Researcher: What surface does this nanobody cover on its target, an archaeal plasmid stabilization system protein?

The target sequence: MTEAYAFEVKKTLKQKLRRIRKKDTPFFEAVKRKMAQVIEHPTHYKPLRSNLKGVRRVHVKSSFVLLFTVDEVERVVSFVDLNHHDVVYKK

The starting nanobody: QVQLAESGGGLVQPGGSLRLSCSASGGISRFLIMGWYRQAPGKQRELVASITMYGRGTTNYADSVKGRFTISRDNVEKRVYLEMNNLKPEDTAVYYCNANDPYGDYWGQGTQVTVSS

The predicted pose of the binder on its target:
């Protein structure tokens, strides 16, 4: 039986989520549901192999990616960003 | 503005039971996690129990309360409960409801639980 993690949300992601909730409530609910799934099983989602920062990702709908990190010692998930997968090329 | 309201605190004898309840001013569906913390005089506030608000409701308990306390949620009544059994004097504290949504963390005003002869 796994124990629940605490979580935090980066400020810029909070701002995005507020805008999404106003403009596209079904999409906001999909993001919230994915956040909940990550919190329930944070180590289920693989870290990026080439990224030593330990950033993990999960898809939301077919074309967006929710980025987060997991601190297994403190049992905290940190949600850092939500991007369309095409936007990743510009970073 | 989110407001959390606790109820169910009071004075009980050792070995007794209480059920704490928490509600939120817009319902509880917006939160990802809810739970209970407590603070005794001169001590730091500590987690007592938490429950995830989606899925089957994964729980987390402080070691000092495992087997005696049960956290649960009721989506129909829109409440989170803490059932506290076999209460001990060391459980005496102010108990706070806590809830987290994607934007922040919210606290109730607290309810006193006193376990004393």
């Amino acid at each position: 039986m796994t124990e629940a993690y605490a979580f935090e949300v980066k400020k810029t992601l909070k701002q995005k989520l507020r805008r999404i909730r106003k403009k596209d409530t079904p999409f906001f609910e999909a993001v919230k549901r994915k956040m909940a799934q990550v919190i329930e099983h944070p180590t289920h989602y693989k870290p990026l192999r080439s990224n030593l920062k330990g950033v993990r990702r999960v898809h939301v709908k077919s074309s967006f990616v929710l980025l987060f990190t997991v601190d297994e010692v403190e049992r905290v998930v940190s949600f850092v960003d939500l991007n369309h997968h095409d936007v990743v090329y510009k970073k | 503005q989110v407001q959390l309201a606790e109820s169910g605190g009071g004075l009980v004898q050792p070995g007794g039971s209480l059920r704490l309840s928490c509600s939120a001013s817009g319902g509880i569906s917006r939160f990802l996690i809810m739970g209970w913390y407590r603070q005794a005089p001169g001590k730091q506030r500590e987690l007592v129990a938490s429950i995830t608000m989606y899925g089957r409701g994964t729980t987390n308990y402080a070691d000092s309360v495992k087997g005696r306390f049960t956290i649960s949620r009721d989506n129909v009544e829109k409440r989170v409960y803490l059932e506290m059994n076999n209460l001990k004097p060391e459980d005496t504290a102010v108990y706070y409801c806590n809830a987290n949504d994607p934007y922040g963390d919210y606290w109730g005003q607290g309810t006193q639980v006193t376990v004393s002869s």

Modeller: It covers two helices and the strand and loop at the target's N-terminus. Numbering runs sequentially along each chain. The binder's CDR1 lies on the target's Phe7, Lys32, Met35, Ala36 and Ile39, CDR2 reaches Glu3, Ala4 and Glu40, and CDR3 extends to Lys14, Leu17, Arg18, Arg21 and Phe28. All structures and binding outcomes here are computer predictions, not measurements.

Researcher: In the model, does changing the binder's leucine 32 to proline tighten or loosen the complex?

Modeller: It loosens it greatly. Leu32 in CDR1 rests against the target's Phe7, Lys32, Met35, Ala36 and Ile39, and with proline no reliable pose emerges. Proline probably cannot fill that largely nonpolar patch, and may distort the loop.

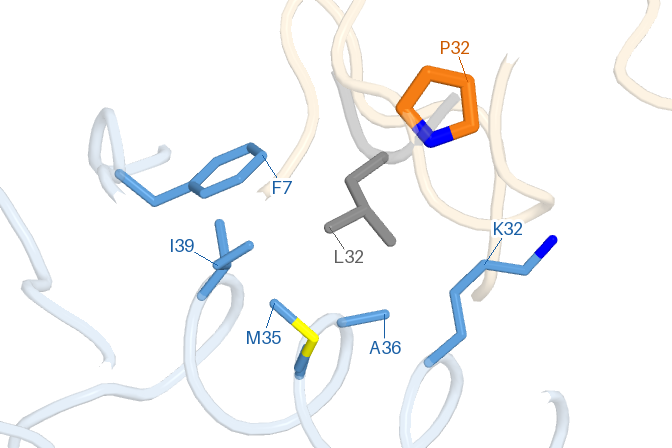
Leucine 32 to proline on the earlier pose, near target Phe7 and Met35, with the old side chain gray, the new one orange and target residues blue. In every panel, a dashed line is a polar contact in that particular model; some don't hold up in repeat predictions, and the text doesn't count them.

Researcher: Is a variant with arginine 56 to leucine, glycine 57 to arginine and tyrosine 103 to glutamine going to bind worse?

Modeller: Yes, far worse in the prediction, with no dependable placement. Arg56 and Gly57 in CDR2 only graze the target, whereas Tyr103 in CDR3 lies against its Leu17, Arg18, Arg21 and Phe28. Losing that ring is a plausible cause, but the mutations cannot be separated.

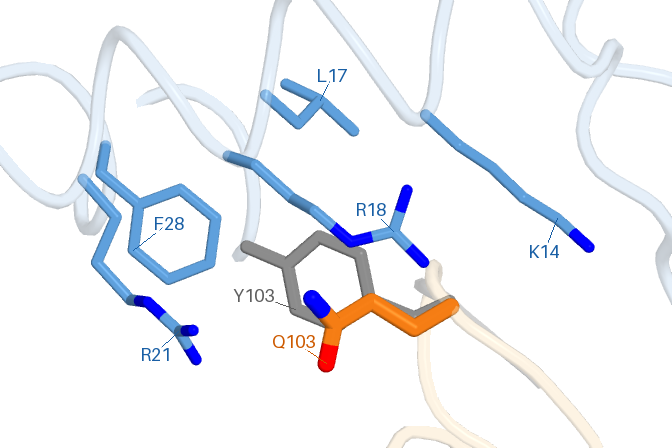
Tyrosine 103 to glutamine on the earlier pose, near target Leu17 and Phe28.

Researcher: How would binding shift with isoleucine 33 to leucine, tyrosine 54 to leucine and threonine 58 to isoleucine?

Modeller: It would probably strengthen, and this becomes the best design so far. Residue 33 moves from the target's Phe7 and Ile39 to Ala6. Residue 54 stays on target Lys32 and Ala36 but loses its hydrogen bond. Residue 58 gives up a hydrogen bond to target Glu40 and packs along Thr2, Glu3, Ala4 and Glu40. The binder's Arg30 and Arg56 also gain backbone hydrogen bonds. Better nonpolar packing may help, though no single mutation can take the credit.

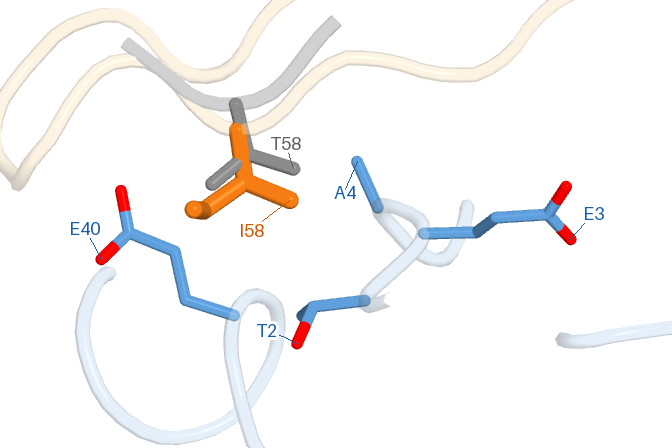
Threonine 58 to isoleucine, beside target Thr2, Glu3, Ala4 and Glu40.

Researcher: Suppose we introduce arginine 56 to serine. What happens to binding?

Modeller: Predicted binding stays put, so the mutation is not kept. Arg56 makes a salt bridge with the target's Glu40 and contacts His41. Serine loses both but keeps the backbone hydrogen bond to Glu40 and adds another, which may compensate.

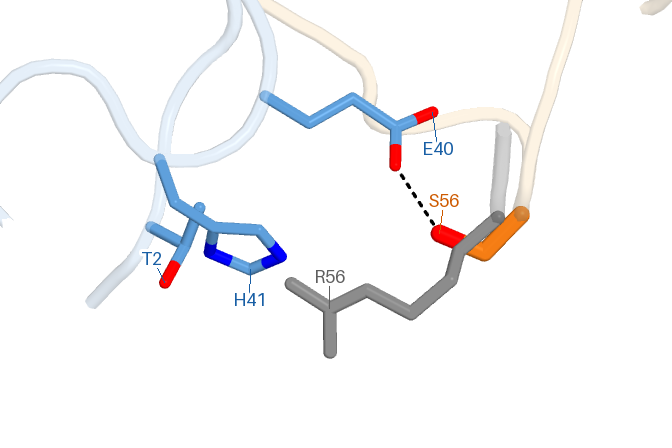
Arginine 56 to serine, near target Glu40 and His41.

Researcher: Does proline 102 to leucine tighten or loosen the modelled complex?

Modeller: It loosens it. Pro102 in CDR3 sits on the target's Lys32 and Met35, and leucine also reaches Leu17 and Phe28. However, the binder's Tyr103 loses target Leu17, and its Arg30 loses a backbone hydrogen bond. Proline's rigid ring may hold the loop in a better shape.

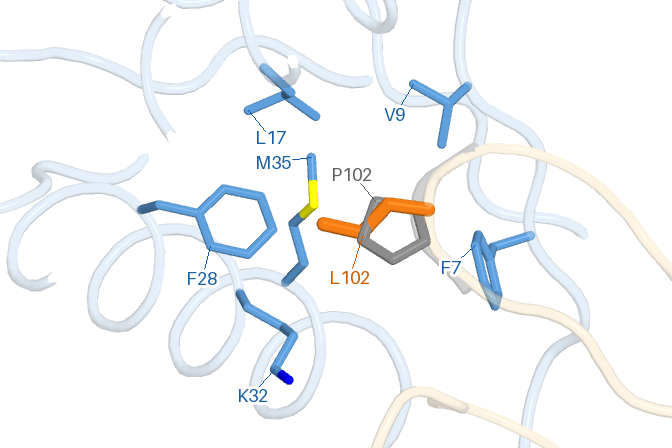
Proline 102 to leucine, among target Leu17, Phe28, Lys32 and Met35.

Researcher: Is the serine 29 to alanine variant going to bind worse?

Modeller: Yes, it is predicted to. Either side chain at this CDR1 position merely brushes the target's Lys32, so the contacts do not explain the drop.

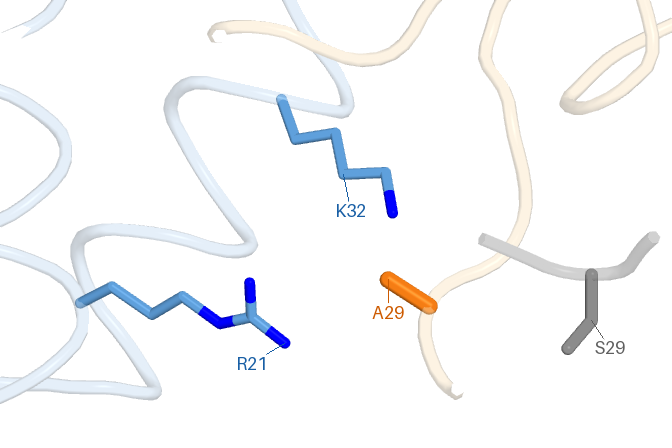
Serine 29 to alanine, with the old binder overlaid on the new pose, near target Arg21 and Lys32.

Researcher: How would binding shift if the binder took on threonine 52 to arginine?

Modeller: It would likely weaken sharply. Thr52 in CDR2 fits against the target's Ile39 and Glu40 and hydrogen bonds to the latter. With arginine, the model finds no convincing pose. Its charge should suit glutamate, so size is the likelier problem.

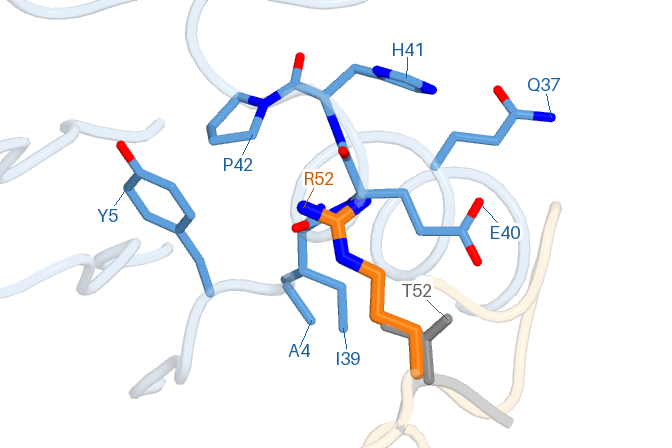
Threonine 52 to arginine on the earlier pose, near target Ile39 and Glu40.

Researcher: What happens if we introduce leucine 33 to histidine?

Modeller: Predicted binding falls steeply. Leu33 touches the target's Ala6, while histidine meets Phe7 and the whole binder shifts. Its Leu32 leaves target Met35, its Thr52 leaves Ile39, and its Arg30 approaches the like-charged Arg21. A polar ring seems to fit poorly against this nonpolar stretch of strand.

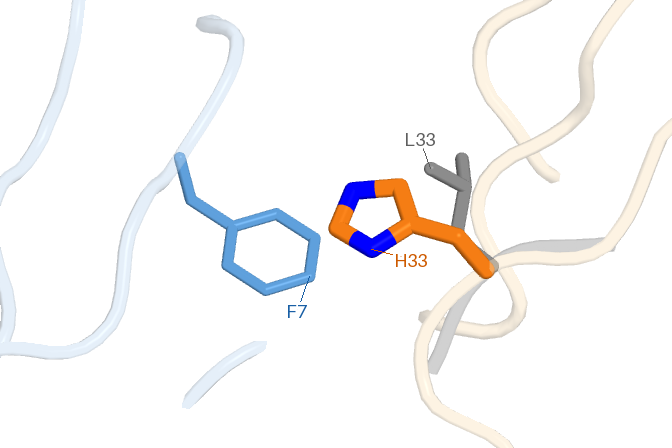
Leucine 33 to histidine, with the old binder overlaid on the new pose, beside target Phe7.

Researcher: In the model, does aspartate 101 to asparagine tighten or loosen the complex?

Modeller: It loosens it. Both residues at this CDR3 position scarcely reach the target's Phe7. The binder's framework Asn60 loses its packing on target Ala4, but the contacts offer no clear cause.

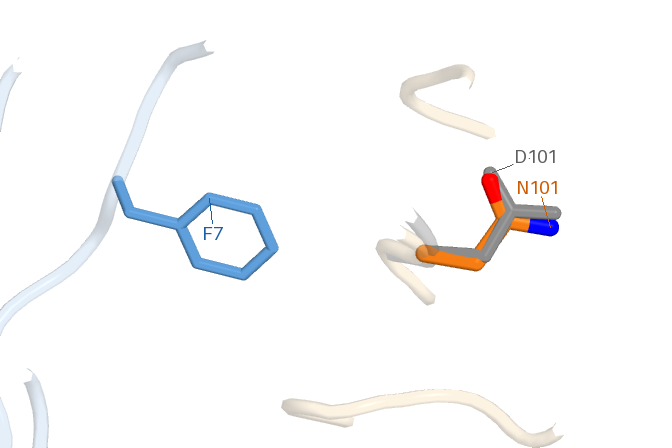
Aspartate 101 to asparagine, near target Phe7.

Researcher: Is the tyrosine 103 to leucine variant going to bind worse?

Modeller: No, it is predicted to bind better, and becomes the best design so far. Leucine keeps tyrosine's contacts with the target's Leu17, Arg18, Arg21 and Phe28, and packs against Lys14 in place of a backbone hydrogen bond. Lysine and arginine have long hydrocarbon stems, so this charged-looking site may suit a compact, greasy side chain.

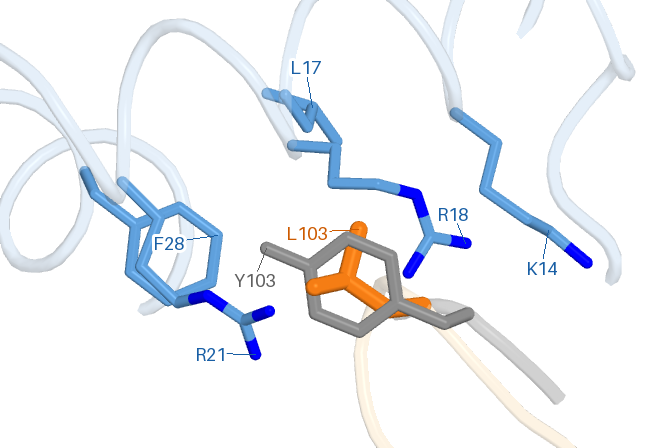
Tyrosine 103 to leucine, among target Lys14, Leu17, Arg18, Arg21 and Phe28.

Researcher: How would binding shift with leucine 54 to tyrosine?

Modeller: It would probably not shift, so leucine stays. Both cover the target's Lys32 and Ala36, and the hydrogen bond that tyrosine made in the starting design does not return.

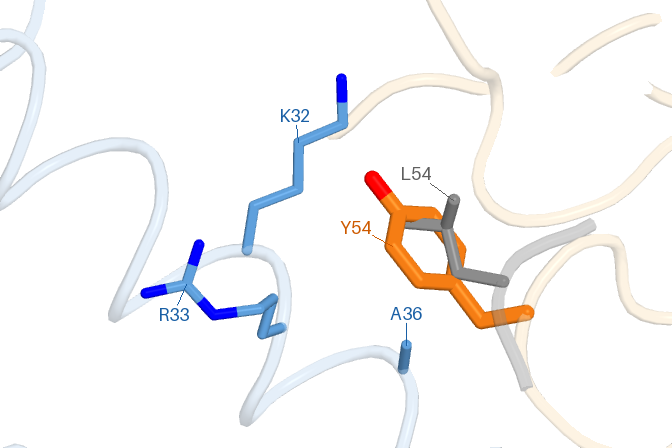
Leucine 54 to tyrosine, beside target Lys32 and Ala36.

Researcher: And what happens if we introduce leucine 54 to tryptophan?

Modeller: Predicted binding stays about level, and leucine is retained. Tryptophan keeps the target's Ala36 and trades Lys32 for Arg33. There appears to be room for bulk here, but no reward for it.

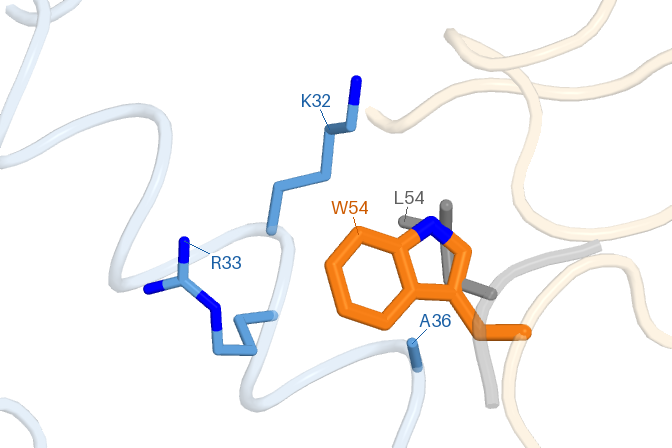
Leucine 54 to tryptophan, near target Lys32, Arg33 and Ala36.

Researcher: Do leucine 32 to methionine, asparagine 100 to aspartate and proline 102 to aspartate together tighten or loosen the modelled complex?

Modeller: They loosen it severely, leaving no trustworthy pose. The original residues cover the central patch, with Leu32 and Asn100 on the target's Phe7, and Leu32 and Pro102 on its Met35. Burying two new negative charges there is probably costly, though methionine may contribute too.

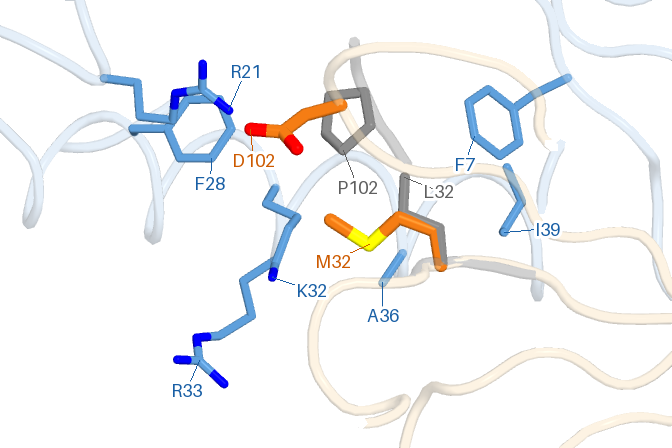
Proline 102 to aspartate and leucine 32 to methionine on the earlier pose, near target Phe7, Phe28 and Lys32.

Researcher: Is the aspartate 105 to glutamine variant going to bind worse?

Modeller: No, the prediction improves, making this the best design so far. Neither residue at this CDR3 position has a lasting contact with the target, though the binder's Ser29 gains a backbone hydrogen bond to target Lys32. Any benefit is presumably indirect, perhaps through loop shape.

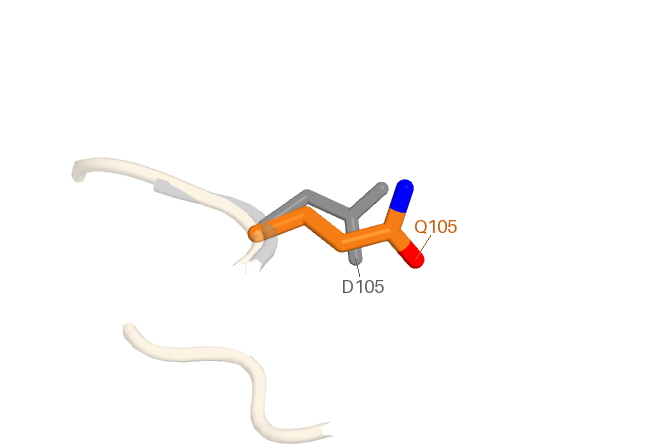
Aspartate 105 to glutamine, with no target residue close enough to show.

Researcher: How would binding shift with leucine 33 to serine, serine 50 to tyrosine and leucine 103 to asparagine?

Modeller: It would likely weaken a great deal. Tyr50 in CDR2 gains packing on the target's Ala4, Tyr5 and Ala6. But Ser33 all but abandons target Ala6 and Phe7, and Asn103 exchanges leucine's packing for a hydrogen bond to the backbone of target Lys14. Stripping two nonpolar contact sites may outweigh the gain, although tyrosine's own effect is unknown.

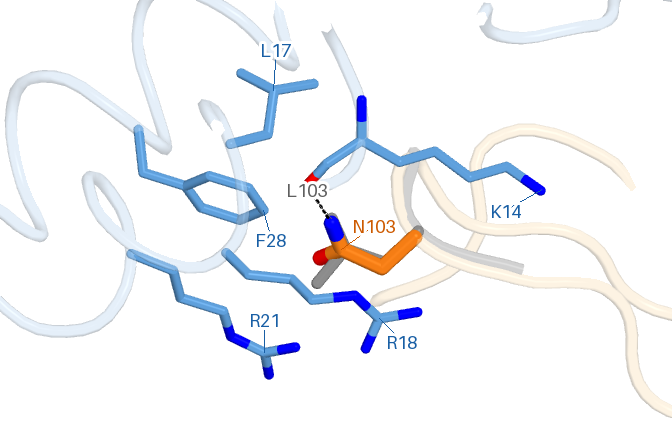
Leucine 103 to asparagine, near target Lys14, Leu17 and Phe28.

Researcher: What happens if we introduce serine 29 to isoleucine, glycine 57 to aspartate and proline 102 to alanine?

Modeller: Predicted binding drops a long way. Residues 29 and 57 lose their backbone hydrogen bonds to the target's Lys32 and Glu40 respectively, and the binder's Thr52 loses its bond to Glu40 too. Ala102 only skims the target where proline rested on Phe28, Lys32 and Met35. Aspartate may be repelled by Glu40, but any of the three could be responsible.

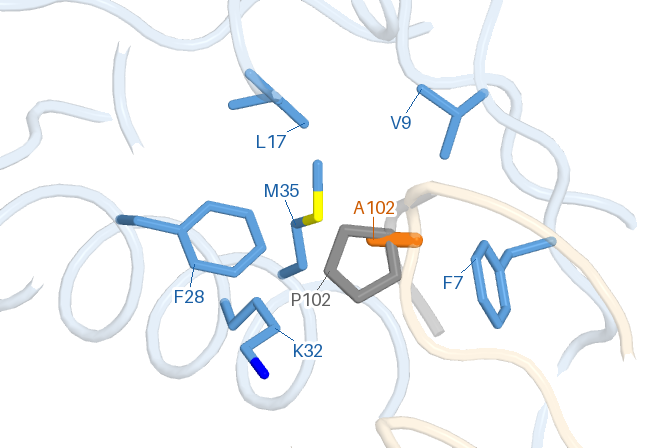
Proline 102 to alanine, near target Phe28, Lys32 and Met35.

Researcher: With Gln105 in place, does leucine 54 to tyrosine tighten or loosen the complex?

Modeller: Neither; the modelled binding is essentially unchanged, and leucine stays. Both residues again lie on the target's Lys32 and Ala36, so covering that spot seems to be enough.

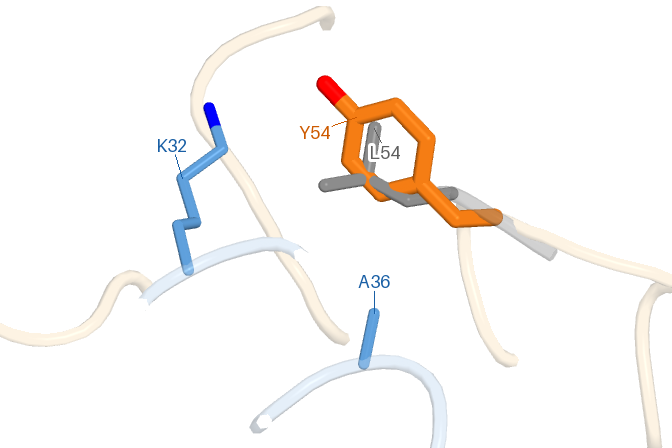
Leucine 54 to tyrosine, next to target Lys32 and Ala36.

Researcher: Is the leucine 33 to isoleucine variant going to bind worse?

Modeller: No, about equally in the prediction, so leucine remains. Isoleucine keeps the target's Phe7 and lets go of Ala6. Since restoring the starting residue at either 33 or 54 changes little, Ile58 may have driven the earlier joint gain, though it is never tested alone.

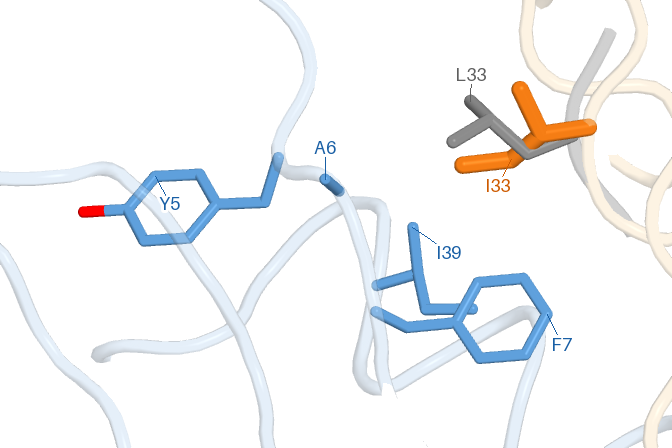
Leucine 33 to isoleucine, near target Ala6 and Phe7.

Researcher: How would binding shift if this design took on proline 102 to leucine?

Modeller: It would likely weaken, as before. Leucine keeps proline's contacts with the target's Phe28, Lys32 and Met35 and adds Leu17. No contact is lost this time, which points toward loop shape as the reason.

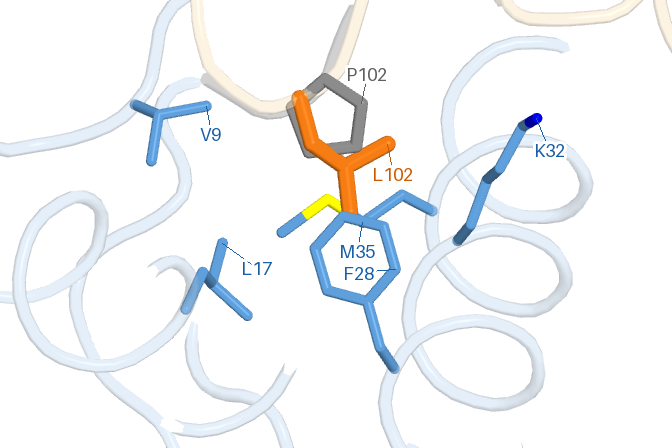
Proline 102 to leucine, beside target Leu17, Phe28, Lys32 and Met35.

Researcher: Which design comes out best overall?

Modeller: The one carrying isoleucine 33 to leucine, tyrosine 54 to leucine, threonine 58 to isoleucine, tyrosine 103 to leucine and aspartate 105 to glutamine. It is predicted to bind far better than the starting nanobody, with a confidently modelled interface.

Its sequence: QVQLAESGGGLVQPGGSLRLSCSASGGISRFLLMGWYRQAPGKQRELVASITMLGRGITNYADSVKGRFTISRDNVEKRVYLEMNNLKPEDTAVYYCNANDPLGQYWGQGTQVTVSS

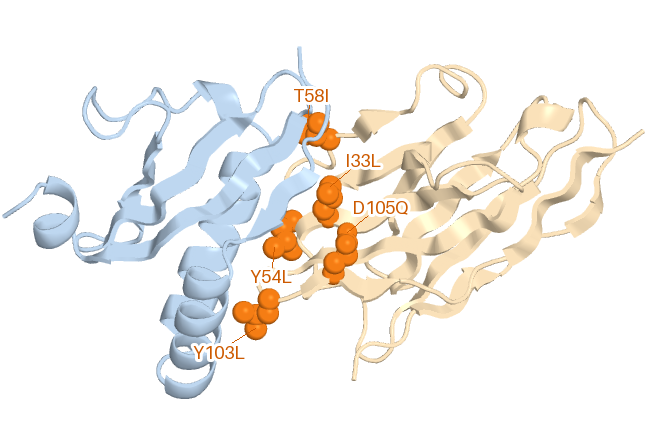
The whole final complex, with the target pale blue, the binder pale orange and side chains that differ from the start as orange spheres.

Researcher: So what does this target want from a binder?

Modeller: The predictions favor well-fitted nonpolar side chains across the helices and neighboring strand. That means leucine at binder position 32 over the target's Phe7, Met35 and Ala36, leucine or isoleucine at 33, proline at 102, and leucine at 103 against the target's Leu17 and Phe28.

In CDR2, they favor a small threonine at 52 bonding to target Glu40, and probably isoleucine at 58 along the target's N-terminus. Position 54 accepts leucine, tyrosine or tryptophan, and 56 accepts arginine or serine. The binder's Ser29 and Asp101 are worth keeping, and glutamine is preferred at 105, although none of them packs closely on the target.

They disfavor proline at 32, histidine at 33, arginine at 52 and leucine at 102. Polar replacements at 102 and 103 also look risky, though that evidence comes only from combined mutations.